The target is a putative acetyltransferase from Fusobacterium, possibly one domain of it: MNILIREAKIKDFEKMNLLFEELDKYHRINLPHIFKKAKVIGRSLEHIENMCRDENSEIFVAESEGQLLGLAEVIKKKNTPYPLKIDREWIVLDTIIVKKEYRGMGIGNMLFDTILDWTKEKGINRIEVNVYEFNESAILFYEGLGFENFSRIMYLEI

The starting design is an 83-residue minibinder: GNEEKEYFQGLKDEFLKNLKGMKALIKKGELTKDEVFEQLKMQLQMIATAILEDEDLSEDNKKAFIAELIALYKKAVEEVKAL

Computed backbone of the complex, before any changes:
């Protein structure tokens, strides 16, 4: 199976939405108190346009035989200038999706390797990701790539 | 119910918003008509699947919403052809 990692194009819009809807369903099943069925299936065309055109963001896709097997969204961030903080830039890995049927084939690693190259080309040496605690497979994937815990968001229900 | 119709209206509104964006992209030379026809077909299929699998929608509303969706899709295709 030949898998190509490339930048997403606007014409990939609805093929990407097949992957986004798979992720959105996964979130609704596991976090029904946070995620609900929306009047938007996947992402809007405007969102995809903005991600593809903004120099500070990118979507990478894994393609084989006209089908998208996975995607990753990345966004360059910088801190708001503040006298007590050092100015820094970093990459947020906002989304990574591998189609369920194609997991375990190294596609996630291929997408991540491309993200590393993109990050280095921008002169940035830091990637951050937020992952929900229920998602053990994603946590293990990131740990295997060398990610370490940085901060925690904790909650209390009253 | 009124909640079911509001849900479907939202799906139609998003379809029309995306159509407007795609027509603009054709005019800019960034998408071809054939590419847009493929996107419209996929969007129809995704919305129809969401409607048919929805456990909160009545069977009468599923049928009516699918019929409206198909009519909306056909009109969208004709609008793109006319560009």
């Amino acid at each position: 199976m030949n898998i190509l990692i490339r930048e997403a194009k606007i014409k990939d819009f609805e093929k990407m939405n097949l992957l986004f809807e798979e992720l959105d369903k996964y979130h609704r099943i596991n976090l029904p108190h946070i995620f609900k069925k929306a009047k938007v299936i996947g992402r809007s065309l405007e969102h995809i346009e903005n991600m593809c055109r903004d120099e500070n963001s990118e979507i990478f896709v894994a393609e084989s035989e006209g089908q998208l097997l996975g995607l990753a969204e990345v966004i360059k961030k910088k801190n708001t200038p503040y006298p007590l903080k050092i100015d820094r830039e970093w990459i947020v890995l906002d989304t990574i999706i591998v189609k369920k049927e194609y997991r375990g084939m190294g596609i996630g690693n291929m997408l991540f390797d491309t993200i590393l190259d993109w990050t280095k080309e921008k002169g940035i040496n830091r990637i951050e990701v937020n992952v929900y605690e229920f998602n053990e497979s994603a946590i293990l994937f990131y740990e295997g790539l060398g990610f370490e815990n940085f901060s925690r968001i904790m909650y209390l229900e009253i | 119910g009124n909640e079911e119709k509001e849900y479907f209206q939202g799906l139609k509104d998003e379809f029309l918003k995306n159509l407007k964006g795609m027509k603009a992209l054709i005019k800019k030379g960034e998408l071809t008509k054939d590419e847009v026809f493929e996107q419209l077909k996929m969007q129809l299929q995704m919305i129809a699947t969401a409607i048919l699998e929805d456990e909160d929608l009545s069977e009468d509303n599923k049928k009516a919403f699918i019929a409206e969706l198909i009519a909306l899709y056909k009109k969208a295709v004709e609008e793109v052809k006319a560009l």

Binder helix 1 runs along the target's K37–I41 loop and on toward target F13, L45 and E49. Binder helix 2 faces the target helix carrying K11, E14 and L18. All structures and outcomes here are computed rather than measured, with each effect drawn from a comparison of predicted interfaces. Each mutant is built on the best design so far, called the baseline, and judged against it.

## Y7S, M42Q, D54R

Binder Y7 and D54 both touch target K37, the latter through a salt bridge, while binder M42 lies against target E14, K15 and L18. The calculation strongly disfavors this mutant.

Binder S7 loses steady contact, Q42 keeps only target E14, and binder R54 puts a positive charge beside target K37. Lost packing and repulsion probably both contribute.

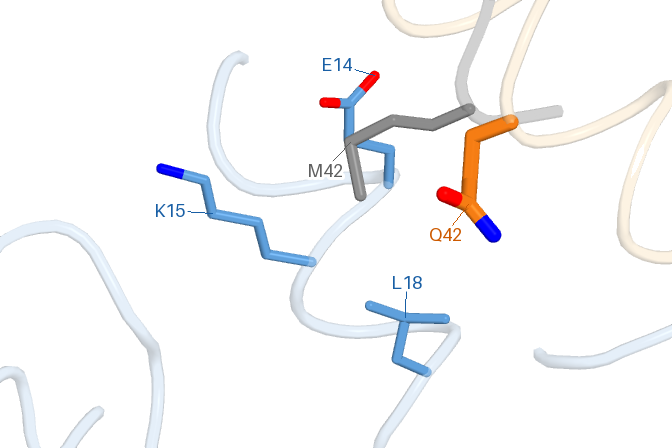
Binder M42Q near target E14, K15 and L18, with the old side chain gray, the new one orange and target residues blue. Only one of the repeated predictions is pictured each time, with dashes for its possible hydrogen bonds; some don't hold up in repeat predictions, and the text doesn't count them.

## K5A, Q39Y

Binder K5 has no steady partner, whereas Q39 hydrogen-bonds to the backbone of target K11 and E14. The pair is heavily disfavored.

The tyrosine rests on target F13 and E14 but makes neither bond, suggesting that ring packing cannot replace them.

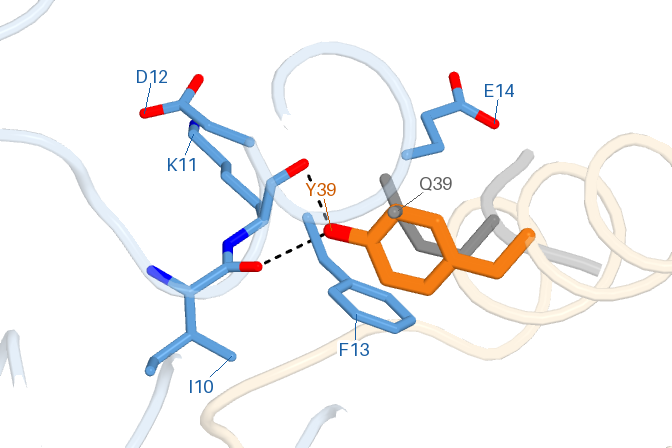
Binder Q39Y beside target K11, F13 and E14.

## E14Q, M22F

Binder E14 touches target V40, and binder M22 touches target F13. The calculation favors this mutant, which becomes the baseline.

The glutamine adds a hydrogen bond to the backbone of target I41, and the phenylalanine spans target F13 and L45. Binder L11 also gains a backbone-to-backbone bond with target K39. Better loop pairing and fuller hydrophobic cover could each explain the gain.

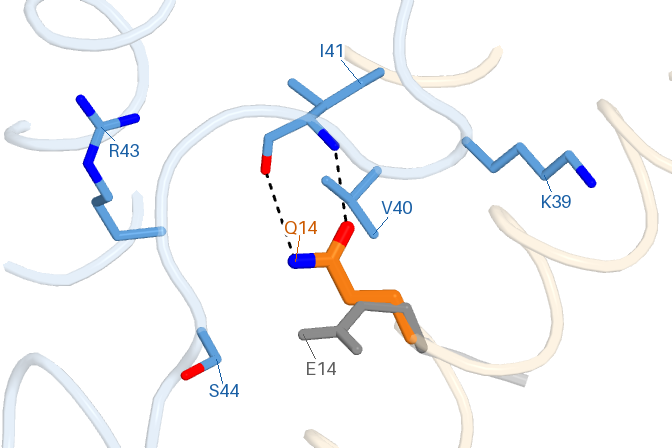
Binder E14Q beside target K39, V40 and I41.

## Q39N, Q43M

Binder Q39 bonds to the backbone of target K11 and E14, and binder Q43 also hydrogen-bonds to that glutamate. Together the mutations are favored, and both are carried forward.

The shorter asparagine keeps both backbone bonds, while the methionine lies against target E14 without bonding. Binder M42 regains target L18, and binder E38 pairs with target K15. Helix 2 may simply sit better, though neither mutation can be credited alone.

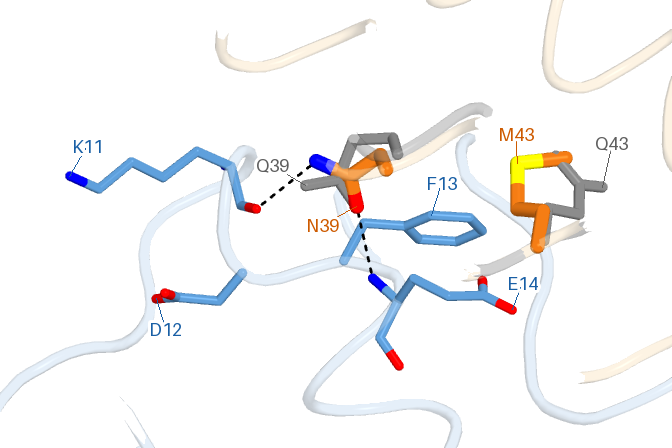
Binder Q39N and Q43M near target K11, F13 and E14.

## K5V, K28R

Binder K5 makes no lasting contact, and K28 sits near the like-charged target R53. The calculation is indifferent to this mutant, so the baseline stays.

The arginine forms a salt bridge with target E49 but remains near target R53, so attraction and repulsion may offset each other.

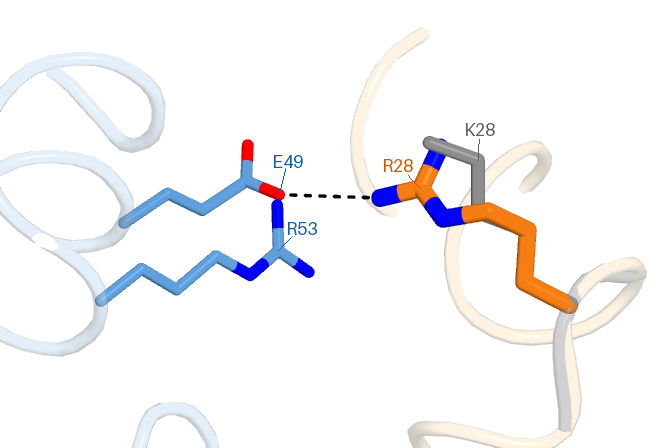
Binder K28R with target E49 and R53.

## M43N, M46D

Binder M43 touches target E14, while binder M46 nestles among target N17, L18 and I41. This combination is disfavored.

The asparagine restores a hydrogen bond to target E14, but the aspartate gives up the packing and lands near acidic target E14 and E21. Trading nonpolar contact for repulsion is the likelier cost.

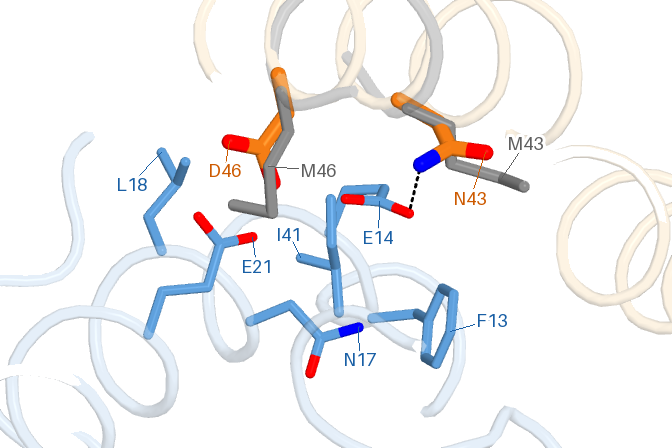
Binder M46D and M43N among target E14, N17, L18, E21 and I41.

## Q14Y, N39R

Binder Q14 touches target V40 and bonds to the target I41 backbone; binder N39 bonds to the backbone of target K11 and E14. The calculation disfavors the mutant by a wide margin.

The tyrosine keeps its bond and adds one to the target R43 backbone. The arginine forms a salt bridge with target E14 but loses the bond to its backbone. Despite the new contacts, these bulkier residues may disturb the fit, as binder L11 leaves target V40 and binder N18 leaves target F13.

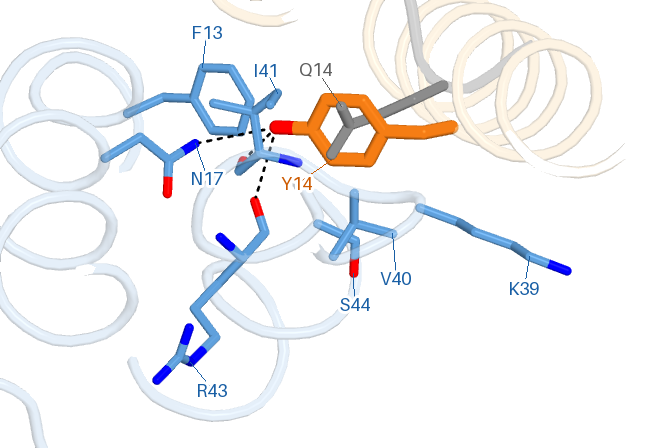
Binder Q14Y beside target V40, I41 and R43.

## E6W, N18V, G21V

Binder E6 forms a salt bridge with target K39. Binder N18 touches target F13 and bonds to the backbone of target L45, a residue that binder G21 only grazes. The trio is strongly disfavored.

Both valines contact target L45, but the backbone bond and salt bridge disappear, and binder L25 loses target L45 and E49. Lost polar pairing and crowding along helix 1 are both plausible causes.

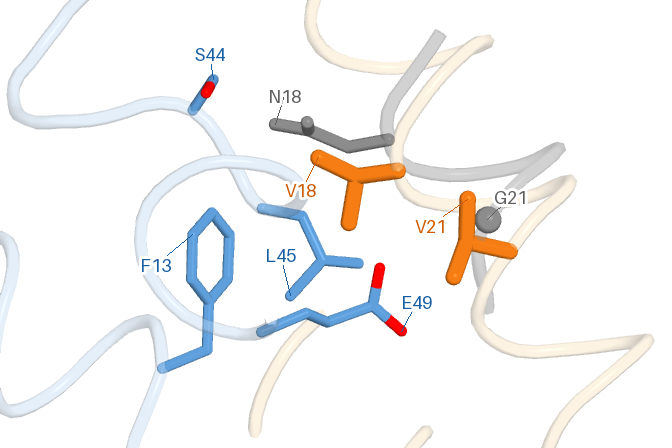
Binder N18V and G21V near target F13, L45 and E49.

## Q14D, N39M

Both binder amides bond to the target backbone, Q14 at target I41 and N39 at target K11 and E14. These replacements are sharply disfavored by the calculation.

The aspartate finds no steady partner, and the methionine leans on target K11 and F13 without bonding. Binder L11 also loses its bond to target K39. Weakened backbone pairing on both helices probably explains the drop.

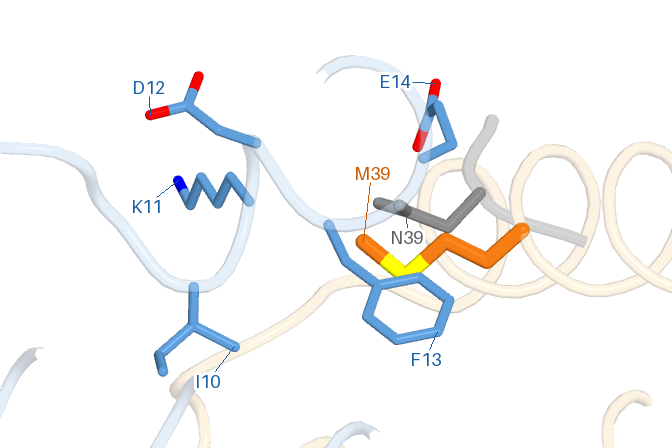
Binder N39M beside target K11, F13 and E14.

## Q14E, M46Y

Binder Q14, which bonds to the target I41 backbone, reverts to glutamate, and binder M46, which touches target N17, L18 and I41, becomes tyrosine. The calculation heavily disfavors the result.

The glutamate keeps only its contact with target V40. The tyrosine hydrogen-bonds to target E21 but leaves target N17, and binder M42 loses target L18. The missing backbone bond, the rigid ring or both may be responsible.

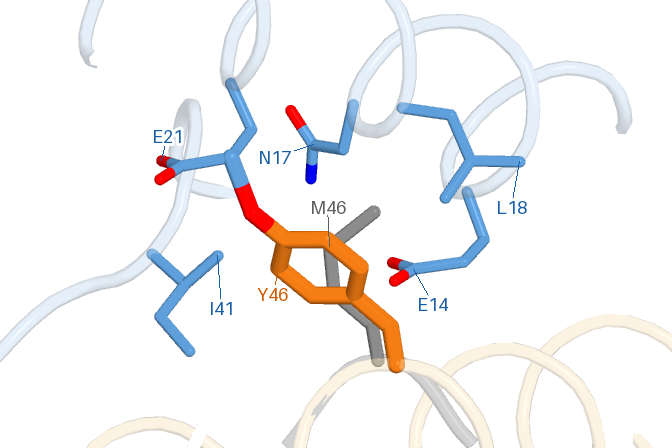
Binder M46Y among target N17, L18, E21 and I41.

## N18D, L57I, K63P

Binder N18 touches target F13 and bonds to the target L45 backbone, while binder L57 and K63 have no steady partners. This mutant is favored, and all three mutations enter the baseline.

The aspartate keeps those interactions and also rests against target L45. Its carboxylate may be a better acceptor for a backbone NH. Binder M43 gains target F13, and binder M46 gains target E14. The other two mutations still make no steady contact but could act through the binder's shape.

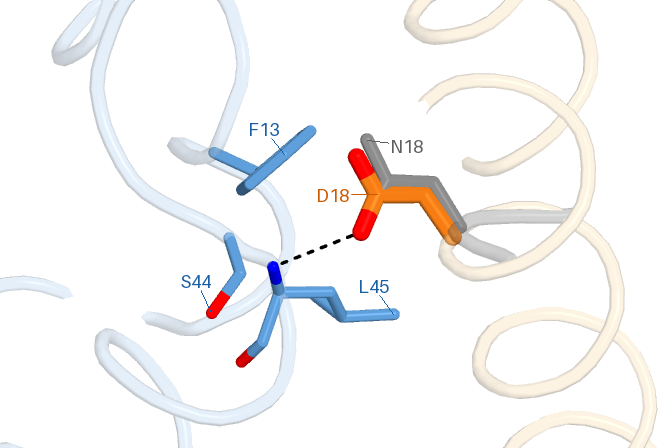
Binder N18D beside target F13, S44 and L45.

## I47V, K74Q

Binder I47 only brushes target I41, and binder K74 has no lasting contact. The pair is neither favored nor disfavored, and is not kept.

The valine settles against target I41, and binder E53 regains a salt bridge with target K25. The contacts do not explain why no gain follows.

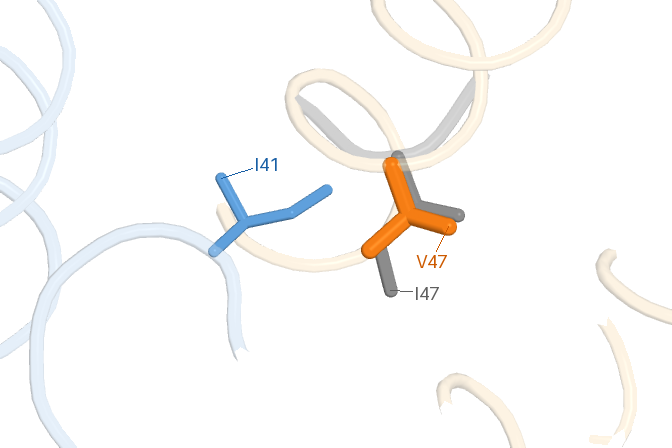
Binder I47V next to target I41.

## K28R, L72V

In this baseline, neither binder K28 nor L72 steadily touches the target. The calculation shows no real preference, leaving the baseline in place.

The arginine again pairs with target E49 while close to target R53, which may cancel the benefit. The valine gains no contact.

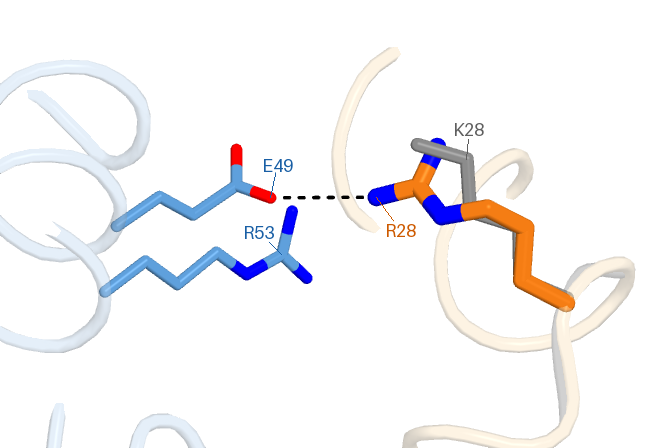
Binder K28R near target E49 and R53.

## E4Q, K28R

Binder E4 and K28 both lack steady target partners. The outcome is essentially level, and neither mutation is retained.

The glutamine stays unengaged, and the arginine again meets target E49 and R53. The same result alongside different companion mutations suggests that this salt bridge adds little.

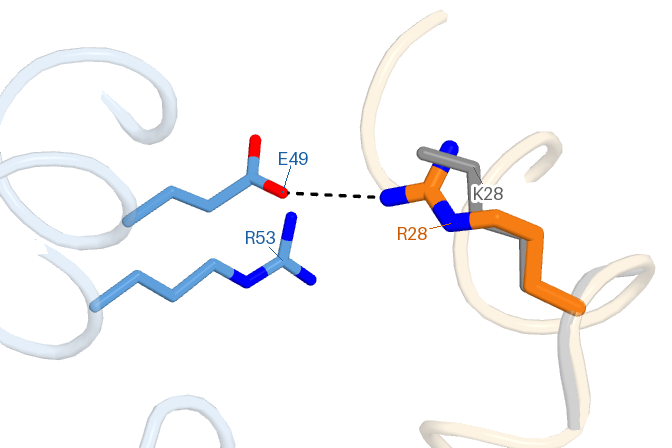
Binder K28R alongside target E49 and R53.

## Y7W, E35W

Binder Y7 lies along target K37, A38 and K39, and binder E35 touches target K11. The double tryptophan is strongly disfavored.

Binder W7 bonds to the target A38 backbone, and binder W35 reaches target F13. However, binder E6 and L11 lose their polar links to target K39, and binder L25 leaves target E49. The large rings may displace their neighbors.

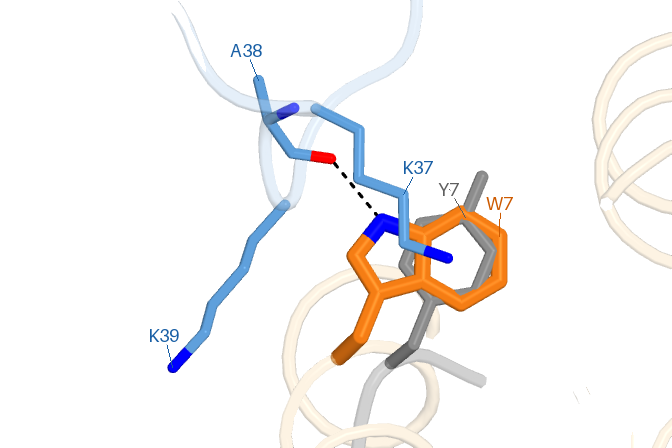
Binder Y7W against target K37, A38 and K39.

## The final design and what the target favors

The best design overall is: GNEEKEYFQGLKDQFLKDLKGFKALIKKGELTKDEVFENLKMMLQMIATAILEDEDISEDNKPAFIAELIALYKKAVEEVKAL

It carries E14Q, N18D, M22F, Q39N, Q43M, L57I and K63P. The calculation strongly favors it over the start, and its interface is predicted with confidence.

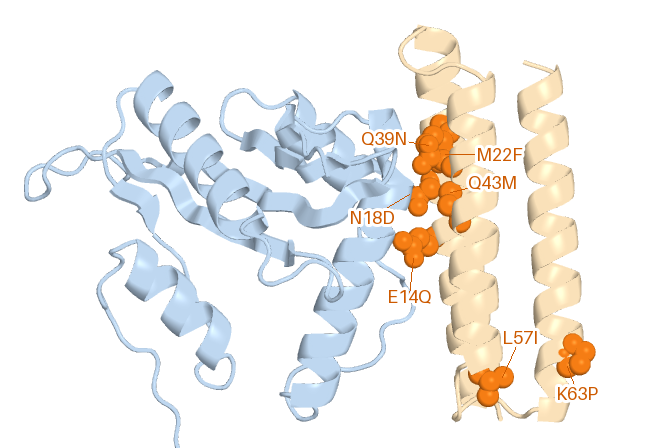
The whole final complex, with the target pale blue, the binder pale orange and side chains that differ from the start as orange spheres.

The predictions favor a binder that hydrogen-bonds to the target's backbone and covers the nonpolar surface nearby. Because mutations came in groups, the preferences at single positions are inferences.

Compact polar residues suit the backbone sites: binder N39 at target K11 and E14, and binder D18 at target L45. Binder L11 pairs its own backbone with target K39 while covering target V40 and I41. Glutamine appears preferable at binder position 14, although its bond to target I41 is not evident in the final model.

For packing, the predictions favor an aromatic binder F22 over target F13 and L45, and flexible methionines at binder 42, 43 and 46 across target F13 to L18. Binder Y7 lines the target loop, where acidic binder E6, D54 and D56 complement target K39 and K37.

The predictions disfavor mutants that sacrifice backbone bonds at binder 18 or 39, put aspartate or tyrosine at 46, place a positive charge at 54, or add tryptophans at 6, 7 or 35. Extra contacts alone do not reliably improve predicted binding, particularly when they cost an existing bond to the target's backbone.